Biochemist: The target is ribosome-binding factor A: MLTDYKRRDRIGELLREKIALILLRKSRDPRLQQITITSVAISDDLRRAKVYYLTRGQEAEVPANQKALQKASGFIKQELAQEHILRVMPELIFQLDDSWRRGERVDSLLRRLGQESTPPDDSQGSS

The starting minibinder is: SLVDEIEEELEQEYREMKRQLRMISRVLPLEEQLDYVRKMIESLKRAERRAEHPRLKRAVKRFIERLERYVEVLEARLRAQ

A model of the two together, with the target as the first chain:
Amino acid sequence: MLTDYKRRDRIGELLREKIALILLRKSRDPRLQQITITSVAISDDLRRAKVYYLTRGQEAEVPANQKALQKASGFIKQELAQEHILRVMPELIFQLDDSWRRGERVDSLLRRLGQESTPPDDSQGSS
Amino acid sequence: SLVDEIEEELEQEYREMKRQLRMISRVLPLEEQLDYVRKMIESLKRAERRAEHPRLKRAVKRFIERLERYVEVLEARLRAQ
Repeated sequence: MLTDYKRRDRIGELLREKIALILLRKSRDPRLQQITITSVAISDDLRRAKVYYLTRGQEAEVPANQKALQKASGFIKQELAQEHILRVMPELIFQLDDSWRRGERVDSLLRRLGQESTPPDDSQGSS
Repeated sequence: SLVDEIEEELEQEYREMKRQLRMISRVLPLEEQLDYVRKMIESLKRAERRAEHPRLKRAVKRFIERLERYVEVLEARLRAQ
């Protein structure tokens, strides 16, 4: 149990490192050159790998980054197969690492009050 | 109450945020970590400005203050390089 968790975590880190190197070395596409792979989370059955990324480009470019990664997925898998990290190549699911936009998630939570039409309370919360 | 529940969920968001920051600290150099955290703070400041409920607005301010202290830690580390 604990050993299996550490193995999956290690596999995820190896995948992150190798995918990052593949993108660095094979990236003629400017949309891929802007990408940093932040983490890889592999599923318990090792059949899916969520590949989280950041972009140095503007936020408006994210759909193009995502599409470029999806188009490169077959190539990335082919290069990864040569590394022999896993017996069976997992499906790669690329997701923007947008945790820096945590304020949008917080804003969504706060808006639940507005959906119930609760008026603002007095801001005088101290003593 | 709903306000109590939302405040609890805000603390969960803070814990997830800390976990995420630990993850990015393993892959980004200090200057990029600073940029990442500063962007997060600006994102939270926007949410704080839009918050209408005073108690929840204060809870978001506390998040921001915690992150600003983390920025100070990162800045100190960068100066020590």

Structural biologist: Every structure and binding outcome here is a computed prediction, not a measurement.

Biochemist: The first step changes binder Leu10, which rests against target Val106 from helix 1, to Glu. Keep or toss?

Structural biologist: Toss; predicted binding worsens sharply, and no reliable pose emerges. A charge probably suits this hydrophobic patch poorly.

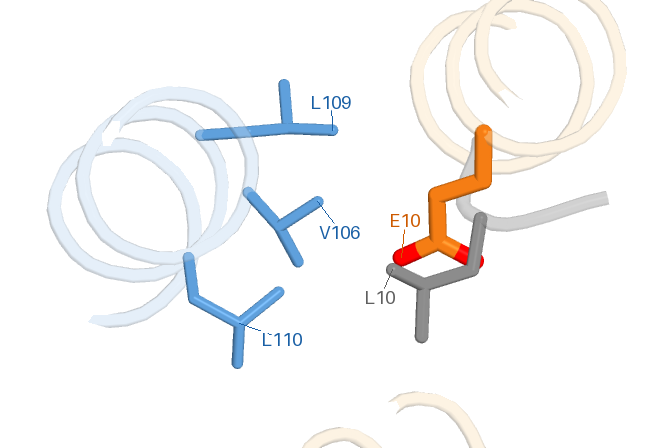
Leu10 to Glu, with the old side chain gray, the new one orange, and target Val106, Leu109 and Leu110 blue. Here and below, any dashes link polar atoms that lie close in one sampled model; the text goes by what most predictions agree on, which may be fewer bonds.

Biochemist: Leu10 to Tyr, at that same Val106 contact, binds about as well as the current lead. True or false?

Structural biologist: False; it is predicted to bind worse, with uncertain placement. The ring may be too bulky here.

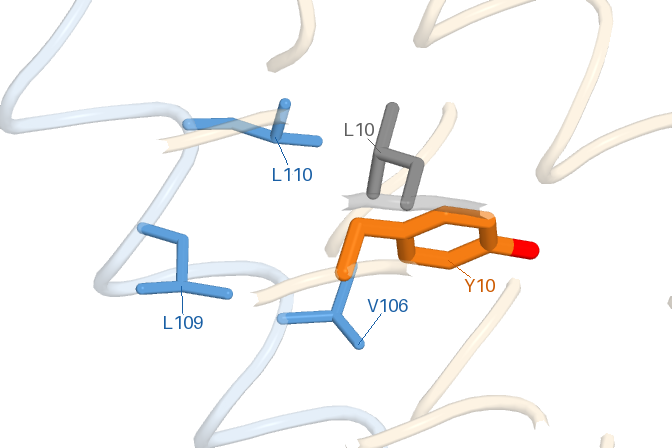
Leu10 to Tyr, beside target Val106, Leu109 and Leu110.

Biochemist: What happens with Leu10 to Trp plus Arg58 to Ser, a helix 3 position without steady target contact?

Structural biologist: Predicted binding deteriorates greatly, leaving no dependable pose. Arg58's share is unknown, but the Leu10 variants together suggest a need for a modest aliphatic side chain.

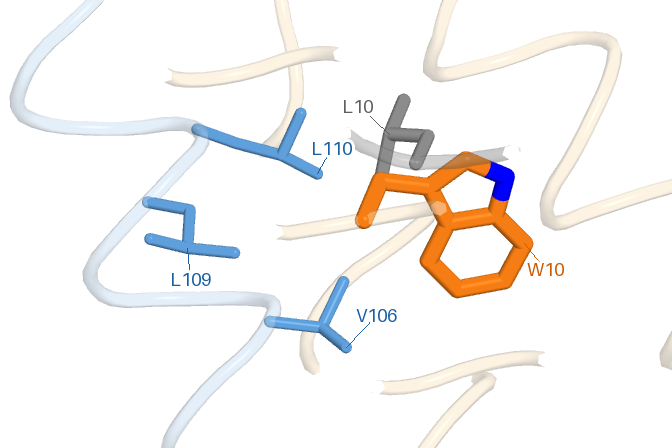
Leu10 to Trp, beside target Val106, Leu109 and Leu110.

Biochemist: Lys39 in helix 2 lies against target Trp100, while loop residue Glu52 has no steady partner. Is complex formation favored by Lys39 to Leu with Glu52 to Ile?

Structural biologist: Disfavored, in the prediction, and the new contacts are unclear. Branched leucine may fit the ring less well than flexible lysine, though either mutation could be responsible.

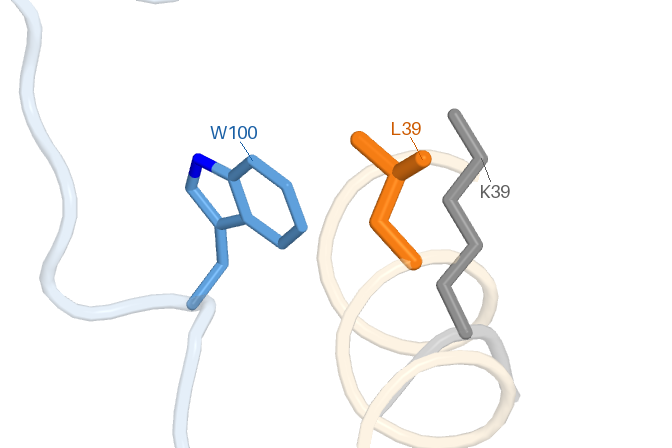
Lys39 to Leu, beside target Trp100.

Biochemist: Binder Glu13, in helix 1, forms salt bridges with target Arg102 and Arg105. Does Glu13 to Asn reduce affinity?

Structural biologist: No, predicted affinity seems steady, and the current lead stays. Asn13 only grazes those arginines and Leu109. Binder Ile24 gains contact with target Thr38, while binder Tyr36 loses its hydrogen bond to Ser99. The bridges appear dispensable, or their loss is offset.

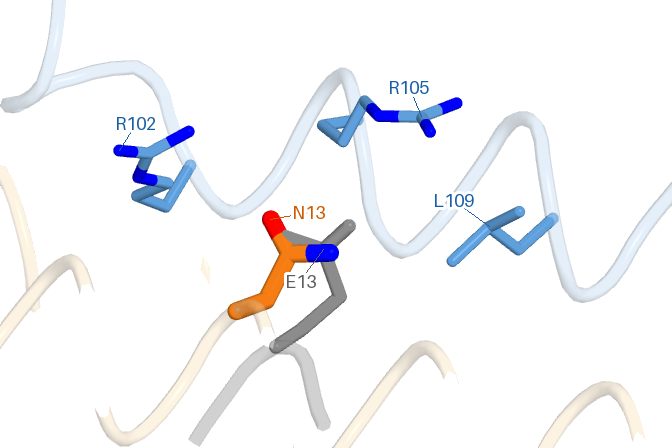
Glu13 to Asn, with target Arg102, Arg105 and Leu109.

Biochemist: Arg50 in helix 2 pairs with target Asp107 but sits near the like-charged Arg111. Arg50 to Met: keep or toss?

Structural biologist: Either; predicted binding is about the same, so Arg50 stays. Methionine hardly reaches Asp107, and losing an attraction and a repulsion together may balance out.

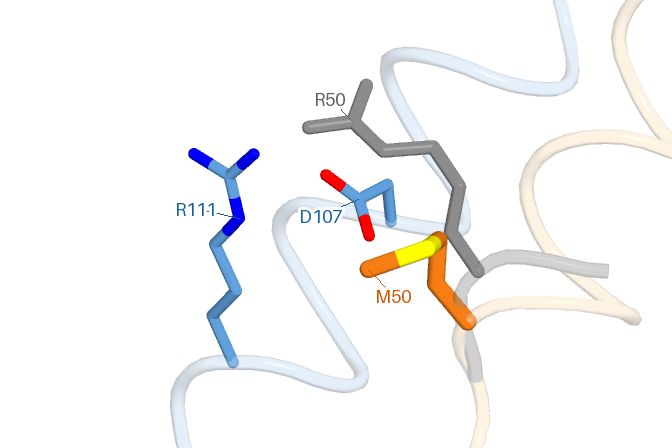
Arg50 to Met, with target Asp107 and Arg111.

Biochemist: Met40 in helix 2 nestles against target Trp100 and Arg102. Met40 to Trp roughly matches the current lead: true or false?

Structural biologist: False; modelled binding is weaker, without a convincing pose. A rigid indole probably cannot fit where methionine bends into place.

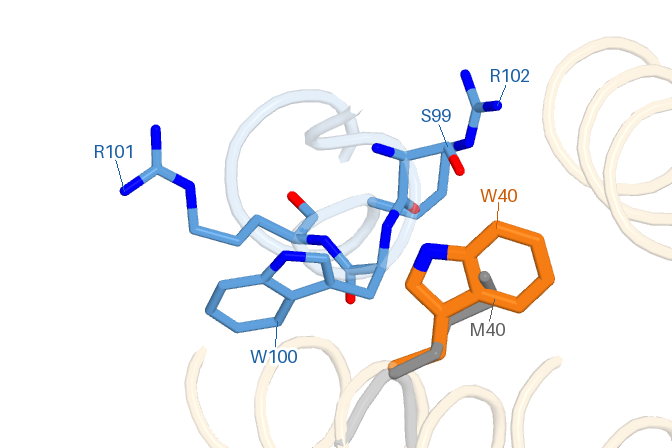
Met40 to Trp, overlaid on the earlier pose, with target Ser99, Trp100, Arg101 and Arg102.

Biochemist: Val27 in helix 1 touches target Thr38. What happens with Val27 to Glu plus Lys39 to Leu, at the Trp100 contact?

Structural biologist: Computed binding falls steeply, and the binder's position is unresolved. Putting charge at a packing site may hurt, but neither mutation is tested alone.

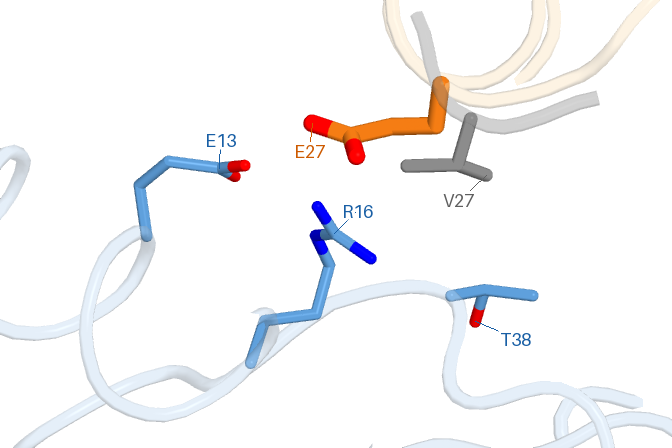
Val27 to Glu, overlaid on the earlier pose, with the target's Glu13, Arg16 and Thr38.

Biochemist: Leu44 in helix 2 covers target Gly103 and Val106. Does Leu44 to Glu, with Lys39 to Tyr beside Trp100, favor the complex?

Structural biologist: It is predicted to disfavor it strongly, with no trustworthy pose. Burying a carboxylate against Val106 is a plausible cause, although the tyrosine may contribute.

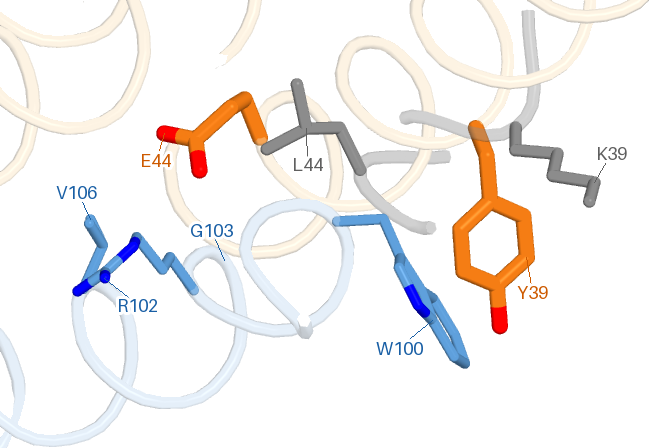
Leu44 to Glu and Lys39 to Tyr, with target Trp100, Arg102, Gly103 and Val106.

Biochemist: Ala47, a helical turn along, sits against target Gly103, Val106 and Asp107. Does Ala47 to Glu reduce affinity?

Structural biologist: Yes, predicted affinity decreases. The new contacts are uncertain, but glutamate probably crowds the target helix and repels Asp107.

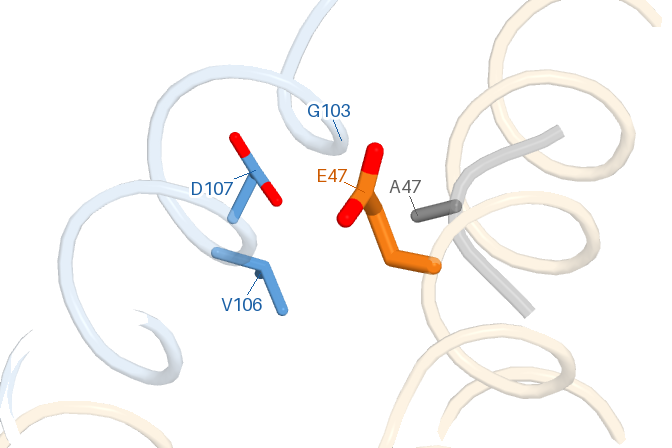
Ala47 to Glu, with target Gly103, Val106 and Asp107.

Biochemist: Leu2 in helix 1 touches target Leu113 and Glu116. Ser43 in helix 2 touches target Arg101 and hydrogen-bonds to the Gly103 backbone. Leu2 to Phe with Ser43 to Ala: keep or toss?

Structural biologist: Toss; modelled binding worsens, and no clear pose forms. The missing hydroxyl, the added bulk or both could explain it.

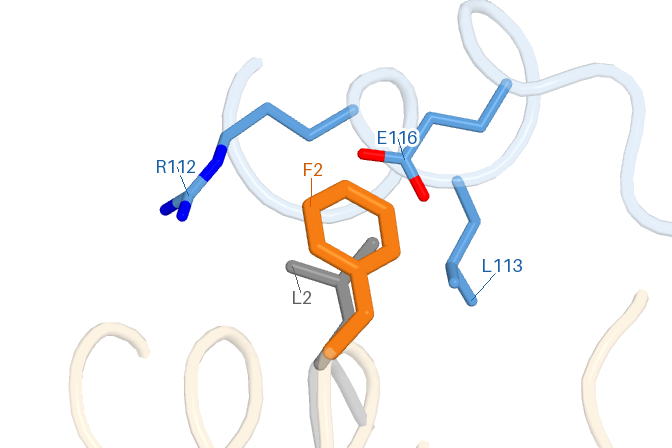
Leu2 to Phe, overlaid on the earlier pose, with target Arg112, Leu113 and Glu116.

Biochemist: Met23 in helix 1 just brushes target Ser39. Met23 to Arg leaves binding about equal: true or false?

Structural biologist: False; it is predicted to bind better and becomes the current lead. Arg23 has no steady partner in this model, and binder Met17 loses contact with target Arg102, so the contacts don't explain the gain.

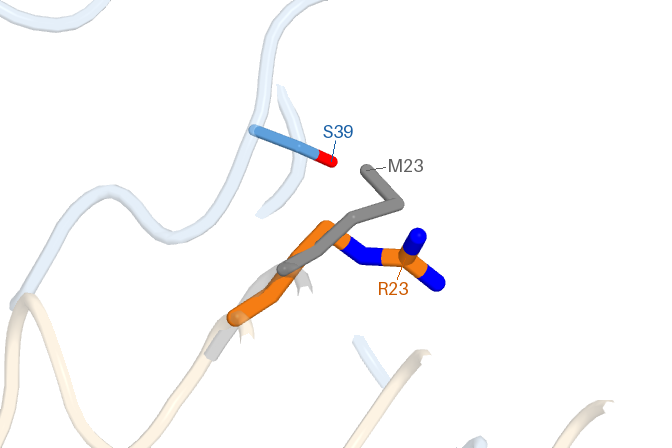
Met23 to Arg, near target Ser39.

Biochemist: In helix 1, Glu9 touches target Leu109 and pairs with Arg112, while Glu13 bridges target Arg102 and Arg105. What happens with Glu9 to Met plus Glu13 to Pro?

Structural biologist: Predicted binding deteriorates severely, with no settled pose. Since Asn13 is tolerated, proline's disruption of the helix or the loss of Glu9 seems likelier to blame than Glu13's missing bridges.

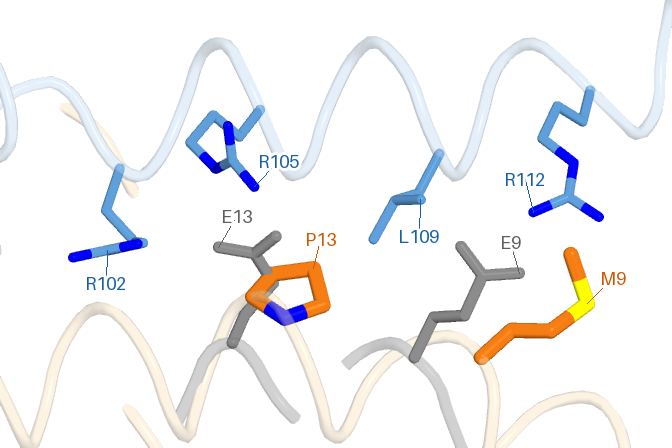
Glu13 to Pro and Glu9 to Met, overlaid on the earlier pose, with target Arg102, Arg105, Leu109 and Arg112.

Biochemist: Val27 now contacts target Arg16, Thr36 and Thr38, and Glu32 in helix 2 forms a salt bridge with target Arg56. Is the complex favored by Val27 to Trp with Glu32 to His?

Structural biologist: Heavily disfavored, the prediction says, and the pose is unreliable. Tryptophan may overfill the site, and histidine probably forfeits the bridge; their effects can't be separated.

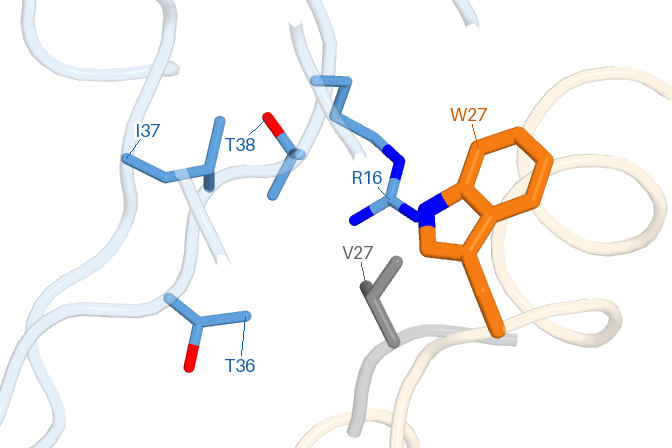
Val27 to Trp, with target Arg16, Thr36, Ile37 and Thr38.

Biochemist: Gln20 in helix 1 hydrogen-bonds to target Asp97 and Ser99, and loop residue Ala51 skims target Leu110. Does Gln20 to Asn with Ala51 to Lys reduce affinity?

Structural biologist: No, predicted affinity increases, and both join the current lead. Asn20 only grazes Ser99 and Arg102, and Lys51 has no steady partner. However, binder Arg23 now forms a salt bridge with Asp97 and a hydrogen bond with Ser99. Binder Met17 regains Arg102, while His53, Val60 and Phe63 lose packing against the target. The shorter Asn20 may make room for Arg23, though neither mutation is isolated.

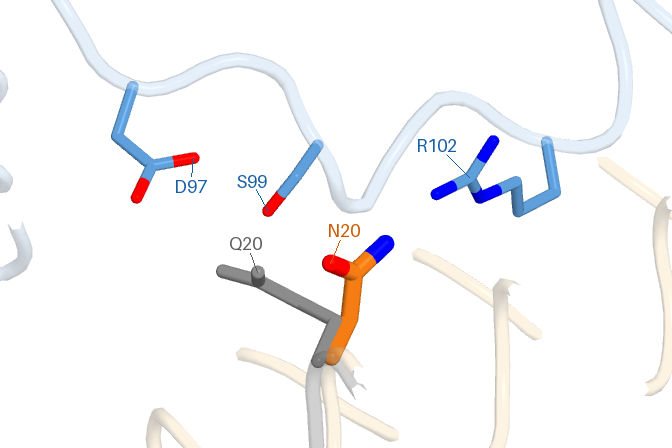
Gln20 to Asn, with target Asp97, Ser99 and Arg102.

Biochemist: Tyr36 in helix 2 rests on target Leu54 and Trp100 and hydrogen-bonds to Ser99; binder Met40 meets Trp100 and Arg102. Tyr36 to Leu with Met40 to Gln matches the current lead: true or false?

Structural biologist: False; predicted binding is far worse. Both keep their packing partners, and Gln40 adds a hydrogen bond to the Arg102 backbone, but Leu36 cannot bond to Ser99. The pose shifts, so binder Ile24 and Lys51 gain contacts while Lys39 leaves Trp100 and Ala47 leaves Gly103 and Val106. The original pair probably seats helix 2 better.

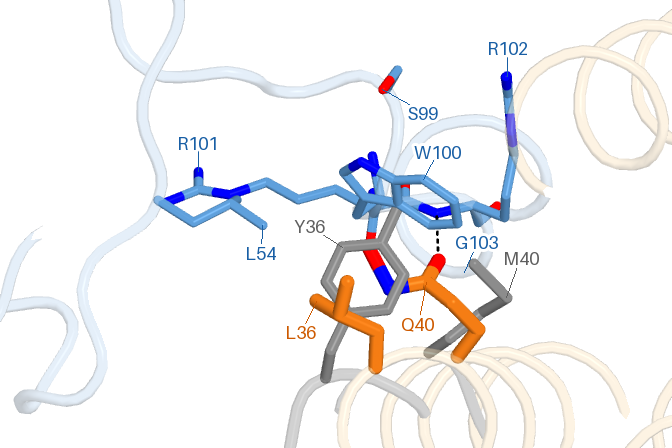
Met40 to Gln and Tyr36 to Leu, with target Leu54 and Ser99 through Gly103.

Biochemist: Loop residue His53 now scarcely reaches target Leu113, and Lys61 in helix 3 has no steady target contact. What happens with His53 to Glu plus Lys61 to Arg?

Structural biologist: Predicted binding improves, and both are carried forward. Neither new residue steadily touches the target, so the effect is presumably indirect. Binder Lys51 gains a salt bridge to Asp107 and Ser43 settles against Arg101, while binder Leu2, Glu5 and Ile6 lose contacts.

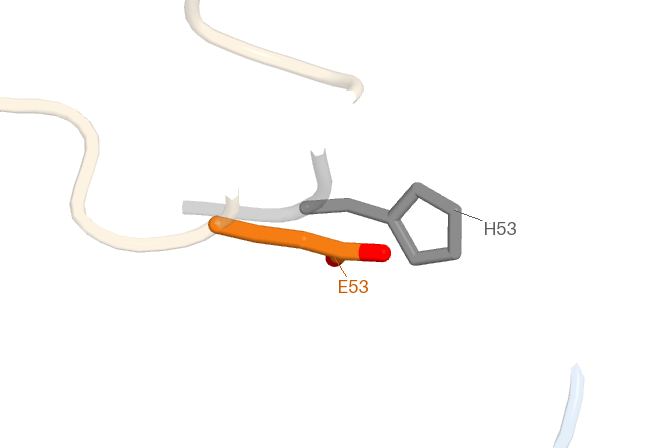
His53 to Glu, with the old binder overlaid on the new pose and no target residue close enough to draw.

Biochemist: Binder Glu13 still bridges Arg102 and Arg105, and loop residue Leu28 lies on target Thr36 and Leu54. Does Glu13 to Lys with Leu28 to Val favor the complex?

Structural biologist: This step is predicted to disfavor it greatly, giving no credible pose. Lysine may repel arginines that tolerate neutral asparagine, and valine may fall short of leucine's partners.

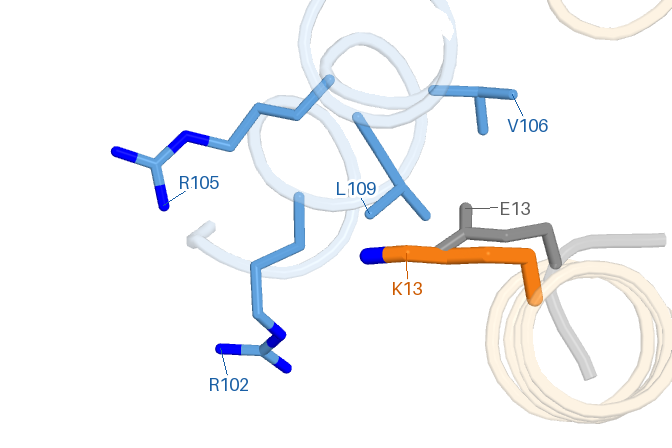
Glu13 to Lys, with target Arg102, Arg105, Val106 and Leu109.

Biochemist: Which design comes out best overall?

Structural biologist: The one carrying Gln20 to Asn, Met23 to Arg, Ala51 to Lys, His53 to Glu and Lys61 to Arg. Its interface is confidently modelled, and it is predicted to bind far better than the start: SLVDEIEEELEQEYREMKRNLRRISRVLPLEEQLDYVRKMIESLKRAERRKEEPRLKRAVRRFIERLERYVEVLEARLRAQ

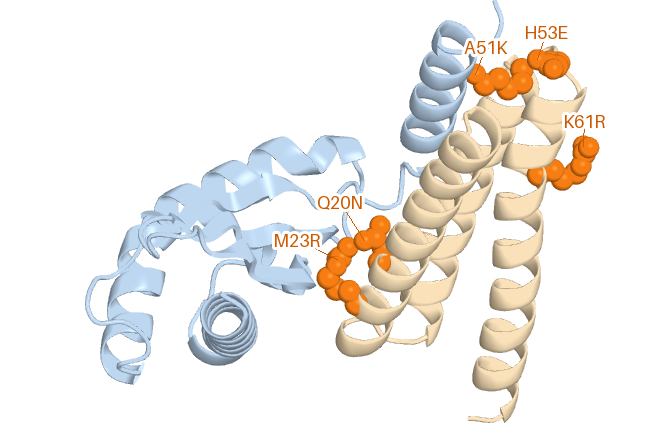
The final complex, with the target pale blue, the binder pale orange and the mutated side chains as orange spheres.

Biochemist: So what does this target want from a binder?

Structural biologist: The predictions favor aliphatic side chains along the target helix from Gly103 to Leu113, notably binder Leu10 and Leu44, with a small Ala47 facing Gly103. Around target Trp100 they favor retaining Tyr36, Lys39, a flexible Met40 and Ser43, which hydrogen-bonds to the target backbone. Binder Val27 and Leu28 supply compact hydrophobic packing on the target's strands.

Around that core, the favored design matches charges: binder Arg23 with Asp97, Glu32 with Arg56, Glu9 with Arg112, and Lys51 with Asp107. Some bridges matter less, since Glu13 and Arg50 each accept a neutral replacement.

The predicted gains come from changes at or beyond the interface's edge. The predictions argue against charges or larger rings at snug hydrophobic sites, proline within helix 1, and positive charge facing target Arg102 and Arg105, though much of that evidence comes from paired mutations.